Antibody mutations against an alpha/beta hydrolase fold protein

The target is an alpha/beta hydrolase fold-3 domain-containing protein from Limosilactobacillus fermentum, and the sequence shown may be just one domain of it. The site considered here combines strands near the start of the sequence with a later helix and nearby loops.

Target sequence: MNSRRVIKQDVWIERPDHSNLRLAIFRAKQVATKHPATGILWLHGGGYALETAENALVYAEQLVADGRSVMVAPEYTTSALAPYPAALDDCYLALTWLRDNATRFGVNPNQLVVGGDSAGEGLTAAVCLRARDQGDVKIDW

The binder is an antibody Fv with heavy and light variable domains, and its starting version cannot be placed reliably on the target.

Starting sequences: VH: QVQLVQSGAEVKKPGASVKVSCKAFGYISTAYIIHWVRQAPGQGLEWVGWILISSGKTNYAQKFQGRVTMTRDTSISTAYMELSRLRSDDTAVYYCARLNGSHQILDIWGQGTMVTVSS VL: DIQMTQSPSSVSASVGDRVTIACRASESVYRILNWYQQRPGKAPQLLIYAASKLHSGVPSRFSGSGSGTDFTLTINSLQPEDFATYYCQQDLDEPWTFGGGTKLEIK

Co-folded model of the target and the binder:
Amino acid sequence: MNSRRVIKQDVWIERPDHSNLRLAIFRAKQVATKHPATGILWLHGGGYALETAENALVYAEQLVADGRSVMVAPEYTTSALAPYPAALDDCYLALTWLRDNATRFGVNPNQLVVGGDSAGEGLTAAVCLRARDQGDVKIDW
Amino acid sequence: QVQLVQSGAEVKKPGASVKVSCKAFGYISTAYIIHWVRQAPGQGLEWVGWILISSGKTNYAQKFQGRVTMTRDTSISTAYMELSRLRSDDTAVYYCARLNGSHQILDIWGQGTMVTVSS
Amino acid sequence: DIQMTQSPSSVSASVGDRVTIACRASESVYRILNWYQQRPGKAPQLLIYAASKLHSGVPSRFSGSGSGTDFTLTINSLQPEDFATYYCQQDLDEPWTFGGGTKLEIK
């Protein structure tokens, strides 16, 4: 269920192996229109059977509700389901999707940040390193 | 080239059900979403809902909740929309369309299926 | 539900003319707005997405602009094949909603 200040939307994107990756998108009901929003890739710390969107909503209300940011939280493949680099590949796919779809959501594709909690912090670092090495996505801090 | 081909026109009486098919050609992946949109004669377009082909997960416009069922058969690359308890105001052309996940757009449409509900 | 209002409902124009069609959303849809062309007896076809991006194969005489609640489709140098009905559509929130359409008739 959406919060009063934040709307959640699910989208599904295709992995290279033709399986589906779910992205939870969180945005404010009311948007600050003075400047383009910041795009946040949010990497949750752990996974279990519950939907990622419920766990991420607490962070979305803190980070997104003022209308200055849009959050994308991938339901990435955890290490319980597949070894490295499955989680990193999923997160990076989500990052590139966010860049390519940023303008739809009023997001500046040059104002992308990556964050997370617990194990998501390690993935955050790995995603940033891959973006630097590949040079195809610019990440702000 | 990807194409969507729908089943033929249907004439139904009020209270009956109709099941429209939408067969995909040129796909090798099940990682796509089919939307259904209808158009009453001389009127605009109305969104009915979508189905995620890989899992069968669906989402319906509230107006159709309880009357519409969307299914798929991945072995023959076919999506279905069934509408029950038909009324005369369900008379419309029913379109299926593919969601392009990269841009979240309906970029490929079926030719439409005319469903006529008359007493 | 987000309501989409198009104006005008119909327009008559000559080949070579510039035509502008307006679309207004009842609340902000950012740039999450698409335009479709529907020729008589045919399925809708996507023209423009994300308010201003041309879909593949769409002639450059079509353009879109706007953000928030007010959007415009423009056809420069109208051609005979442009006789059709045009719809705007938001895909921000479900249910996805369409404008009532604008019928373009060639004089």

All structures and binding outcomes here are computed, not measured. Binder residues are marked heavy or light and numbered sequentially along each chain, without an antibody numbering scheme. Each trial mutates the parent, meaning the best design so far, and is compared with it.

1. Is heavy Q104F a gain or a loss for binding? The prediction is a loss. The mutation replaces a polar amide in CDR-H3 with an aromatic ring, adding bulk and removing hydrogen-bonding groups. Neither version has a dependable position on the target, so contacts cannot explain the result. The starting design remains the parent.

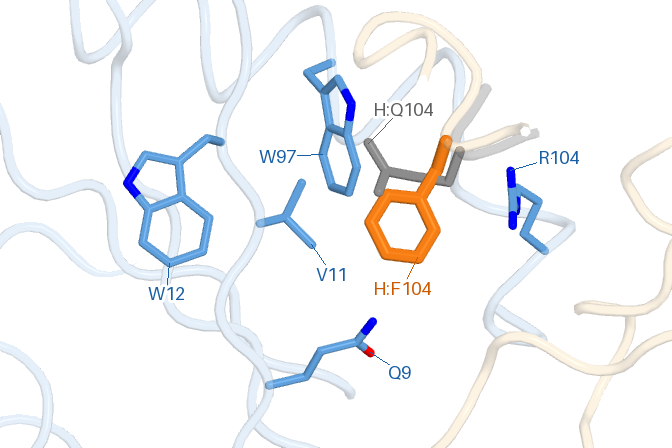
Heavy Q104F is shown with target Q9, V11, W12, W97 and R104, with the old side chain in gray, the new one in orange and target residues in blue. These views use one predicted model apiece and draw its polar contacts as dashes; the discussion ignores those that don't recur across predictions.

2. After heavy A31T, how well does the antibody bind? Less well than the parent, by prediction. Threonine adds a hydroxyl and a branch to a small CDR-H1 side chain. The binding orientation remains uncertain, and the mutation is dropped.

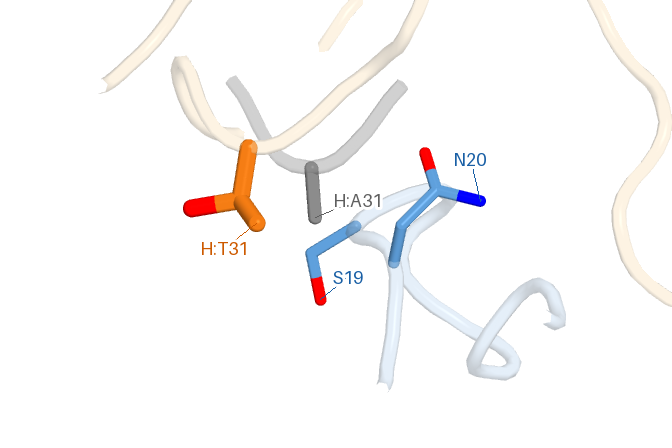
Heavy A31T is shown near target S19 and N20, with the old binder laid onto the new pose.

3. Is the heavy Q104Y variant predicted to be the better binder? No, it is predicted to be worse. Tyrosine offers a hydroxyl that phenylalanine lacks, yet both rank below glutamine. This CDR-H3 position may disfavor large rings, though there is no trustworthy complex to show why. Glutamine stays.

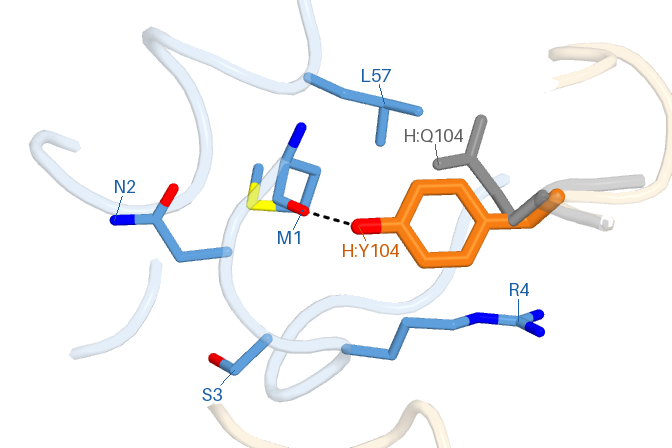
Heavy Q104Y is shown with target M1, N2, S3, R4 and L57, with the old binder superimposed on the new pose.

4. Does heavy A31L + heavy I33T + light L92Q help or hurt binding? It is expected to hurt. CDR-H1 gains hydrophobic bulk at one position and loses it at another, while CDR-L3 trades leucine for a polar amide. With placement still unresolved, no single mutation can be blamed, and none is kept.

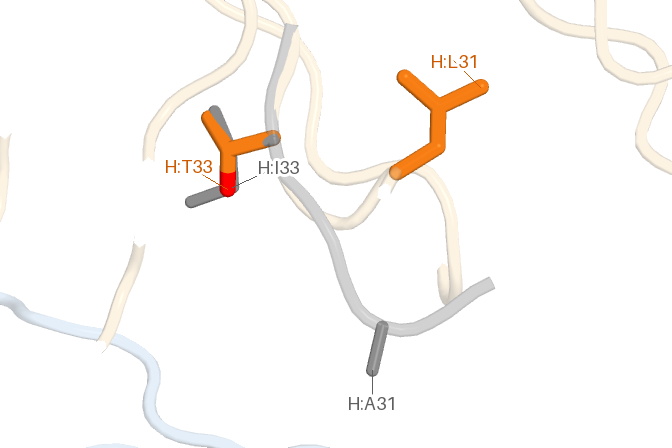
Heavy A31L + heavy I33T is shown with the old binder laid onto the new pose and no target residue close enough to draw.

5. How does binding fare after light R31T? It is computed to be weaker. A long, positively charged CDR-L1 side chain becomes short and neutral. The modelled complexes are too uncertain to say which contact, if any, is lost, and the parent is unchanged.

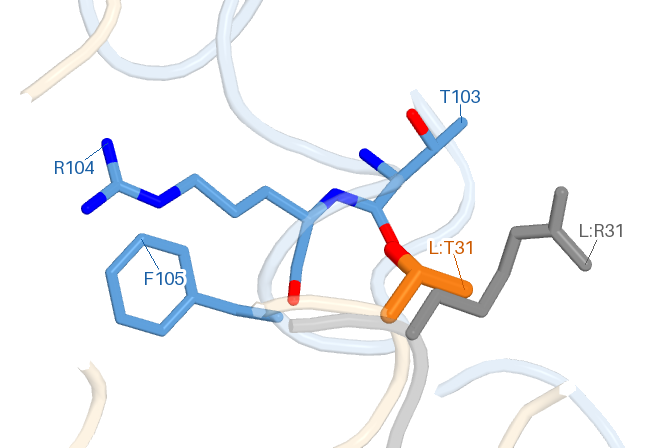
Light R31T is shown with target T103, R104 and F105.

6. Does heavy L52H + heavy S102R + heavy H103G make a better binder? No, the prediction is worse. CDR-H2 receives a polar ring, while CDR-H3 gains a positive charge and a flexible glycine. The antibody still has no settled orientation, so the cause is unclear. All three mutations are discarded.

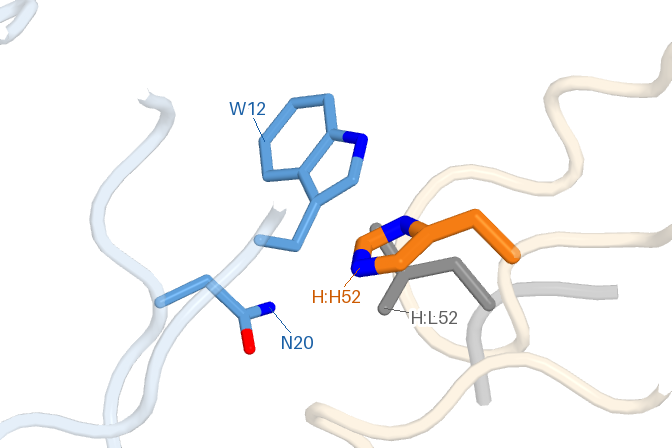
Heavy L52H is shown with target W12 and N20.

7. Would you call heavy G101M a gain or a loss? It is a large predicted gain. Where the glycine version has no reliable placement, methionine in CDR-H3 rests against target W12, I13 and E14. A long, flexible, nonpolar side chain can fit along this strand and plausibly anchors the loop; replacing glycine may also restrict the loop's motion. This variant becomes the parent.

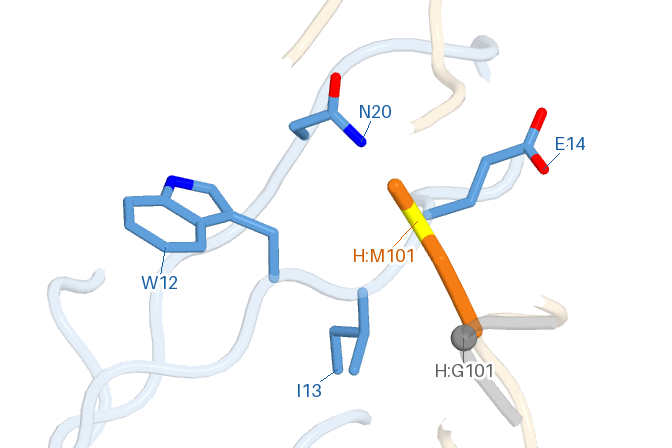
Heavy G101M is shown with target W12, I13, E14 and N20.

8. After heavy H103S, how well does the antibody bind? About as well as before, by prediction. The CDR-H3 histidine only grazes target N101 and R104, whereas serine makes a backbone hydrogen bond to target R104. Meanwhile, heavy Q104 loses its packing against that arginine. The changes may offset each other, and the parent keeps histidine.

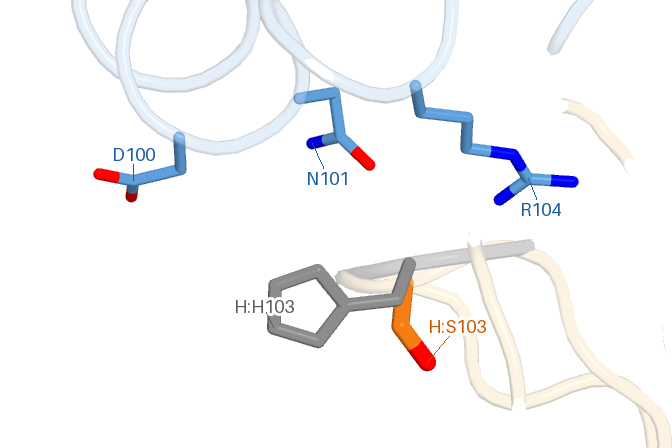
Heavy H103S is shown with target D100, N101 and R104.

9. Is light L92I expected to improve on the parent? No, the two are predicted to be comparable. Both isomers pack against target R27 from CDR-L3. Isoleucine adds a backbone hydrogen bond to it, but the salt bridge between light D93 and target R27 disappears. One polar contact seems to be traded for another, and leucine stays.

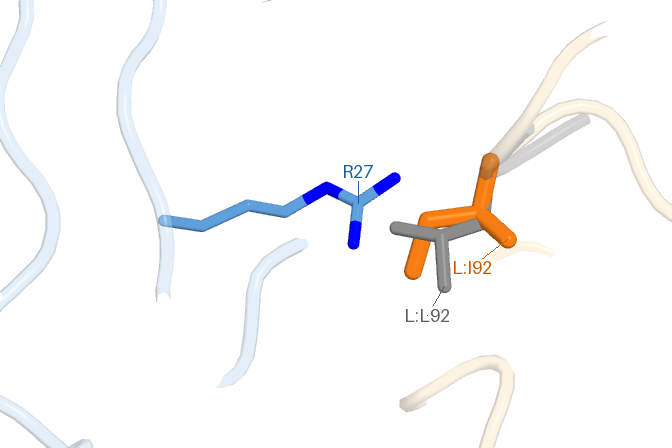
Light L92I is shown beside target R27.

10. Is heavy I28M + heavy S54R + light I32R a step forward or back? In predicted binding, it is a step back. In CDR-H1, heavy I28 brushes target H18, while methionine finds no lasting contact. In CDR-H2, heavy S54 hydrogen-bonds to target N20; arginine instead bonds to the backbone of target H18 and lies against target S19. In CDR-L1, light R32 still packs against target R104 and F105, but loses isoleucine's backbone hydrogen bond with R104 and brings two positive charges together. Repulsion is a plausible cause, though this trial does not isolate it. The parent stands.

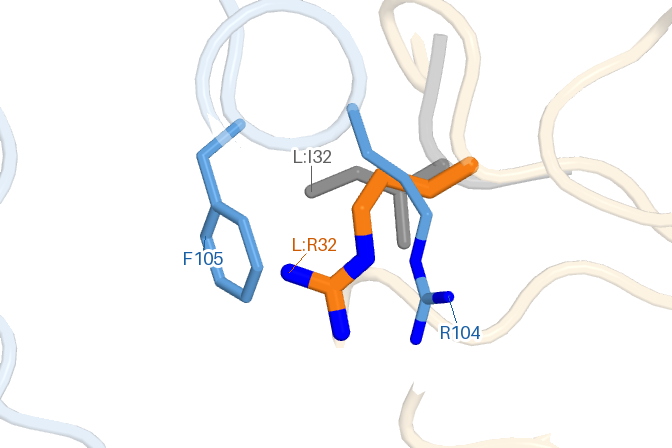
Light I32R is shown with target R104 and F105.

11. How well does the heavy K57I variant bind? It is predicted to roughly match the parent. The CDR-H2 lysine lies against target W12, which the shorter isoleucine scarcely reaches. This particular contact therefore seems to contribute little. The mutation is not carried forward.

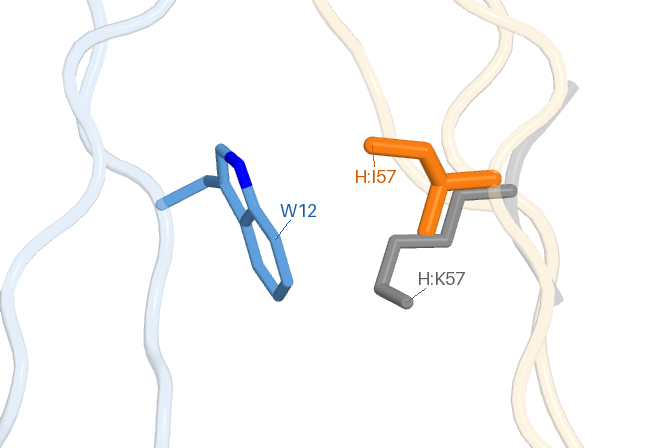
Heavy K57I is shown beside target W12.

12. Does heavy M101S give the better binder? No, it is predicted to bind less well. Methionine covers target W12, I13 and E14, while serine keeps only I13 and adds a backbone hydrogen bond to target W97. Heavy Q104 also loses its hydrogen bond to the backbone of target W12. Serine appears too short to engage the strand fully, so the parent is retained.

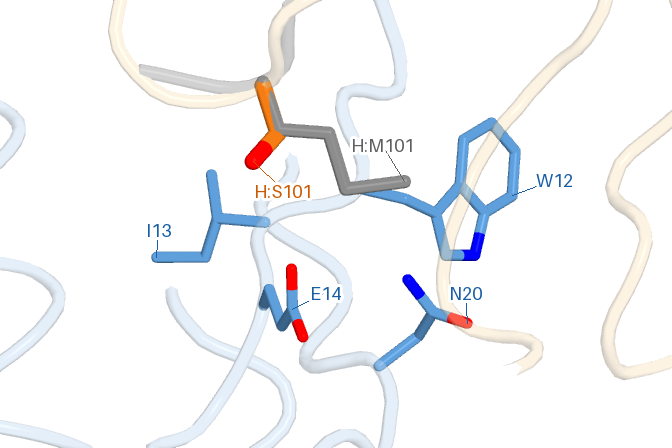
Heavy M101S is shown with target W12, I13, E14 and N20.

13. Is light Y30I a gain or a loss for binding? It is a computed gain. Both CDR-L1 side chains pack against target V31 and F105, and light L92 now adds a backbone hydrogen bond to target R27. Compact, nonpolar isoleucine may fit this hydrophobic patch more snugly, though the unchanged packing partners leave that uncertain. This variant becomes the parent.

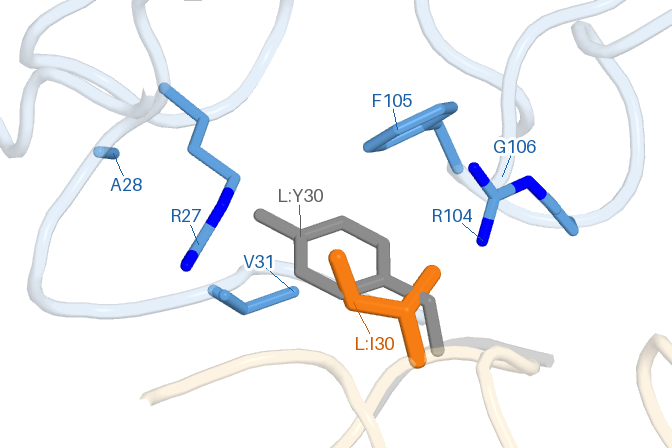
Light Y30I is shown with target R27, A28, V31, R104, F105 and G106.

14. After heavy M101Q + light R31N + light I32A, how well does the antibody bind? Better than the parent, by prediction. In that parent, heavy M101 packs against target W12 and I13 and makes a backbone hydrogen bond to target W97. Glutamine keeps the latter two contacts and replaces the W12 packing with a hydrogen bond to its backbone. Light N31 preserves arginine's packing and backbone bond with target R104, and also touches target T103 and bonds to its backbone. Light A32 gives up isoleucine's packing against target R104 and F105 for a bond between its backbone and that of R104. Elsewhere, heavy I28 replaces heavy A31 against target H18, the heavy A31 backbone bonds to target N20, and light K53 meets target T103. Heavy I33 and heavy Q104 lose contacts with target W12. Better pairing with the target's backbone may explain the gain, but no mutation can take sole credit. All three are carried forward.

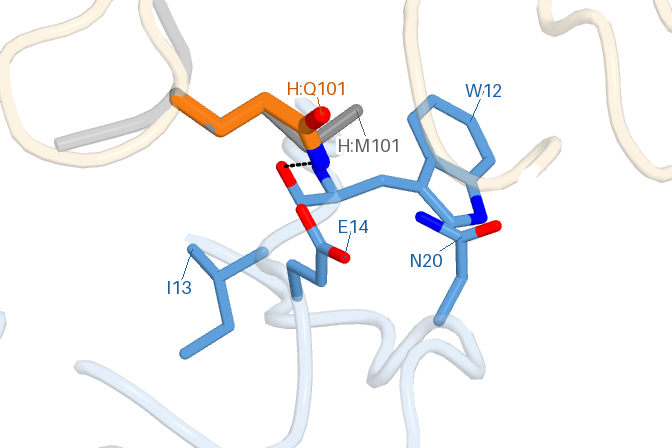
Heavy M101Q is shown with target W12, I13, E14 and N20.

15. Is heavy Q104G + light N31G + light L92G predicted to bind better? No, it is predicted to be far worse. Heavy Q104 packs against target V11 and W97, whereas glycine only skims target R104. Light G31 keeps the backbone bond with target R104 but loses asparagine's packing and its bond to target T103. Light G92 exchanges packing against target R27 and F105 for a backbone bond to R27. Heavy H103 gains a backbone bond to target R104, but light D91 loses one, light K53 leaves target T103, and light D93 loses its salt bridge with target R27. Removing three side chains probably costs both packing and loop organization, although their separate effects are unknown. The parent is kept.

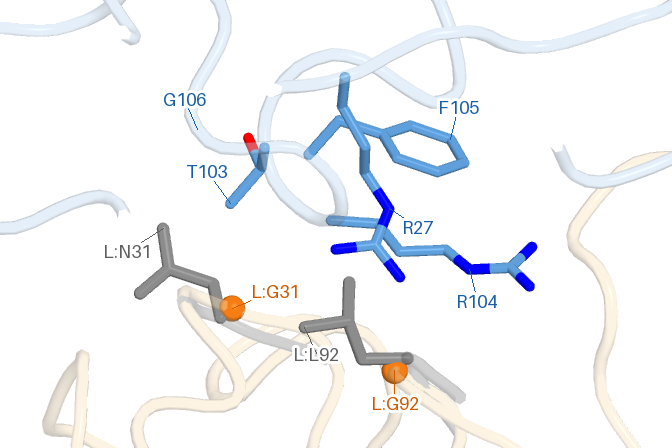
Light N31G + light L92G is shown with target R27, T103, R104, F105 and G106.

The best design overall comes from trial 14 and differs from the start by heavy G101Q + light Y30I + light R31N + light I32A. Its predicted binding is far better than that of the start, and its interface is modelled with confidence.

Final sequences: VH: QVQLVQSGAEVKKPGASVKVSCKAFGYISTAYIIHWVRQAPGQGLEWVGWILISSGKTNYAQKFQGRVTMTRDTSISTAYMELSRLRSDDTAVYYCARLNQSHQILDIWGQGTMVTVSS VL: DIQMTQSPSSVSASVGDRVTIACRASESVINALNWYQQRPGKAPQLLIYAASKLHSGVPSRFSGSGSGTDFTLTINSLQPEDFATYYCQQDLDEPWTFGGGTKLEIK

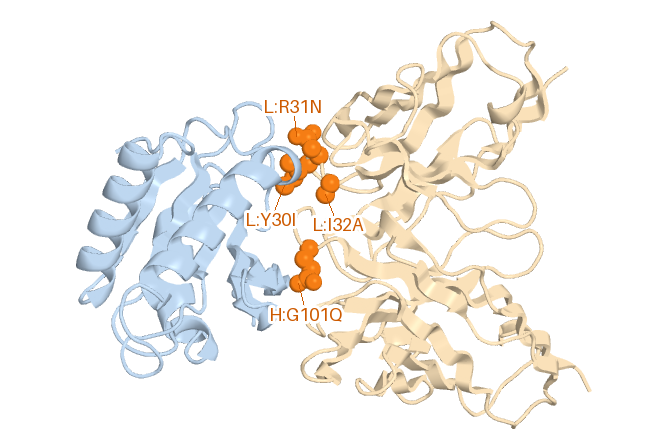
The whole final complex is shown with the target in pale blue, the binder in pale orange and side chains that differ from the start as orange spheres.

Along the target's strands, the predictions favor a long, uncharged side chain at heavy 101 that reaches target W12 and I13. Methionine has the clearest individual support, and glutamine serves in the best combination. Heavy 104 favors glutamine among the residues tried, lying against target V11 and W97. Heavy W50, L52 and K57 gather around target W12, while heavy S29 and S54 hydrogen-bond to target E14 and N20, respectively.

Around the target's helix and loops, the predictions favor isoleucine at light 30 against target V31 and F105. Asparagine at light 31 and alanine at light 32, supported only as part of a combination, engage the backbone at target T103 and R104. Acidic light D91 and D93 pair with target R104 and R27, respectively, though neither is tested by mutation. Light 92 accepts leucine or isoleucine, and the substitutions tried singly at heavy 57 and 103 make little difference.

The predictions argue against glycine or serine at heavy 101 and, with less structural support, aromatic rings at heavy 104 or threonine at heavy 31 or light 31. The combined trials also suggest avoiding a positive charge at light 32 beside target R104, and avoiding glycine at heavy 104, light 31 and light 92 together.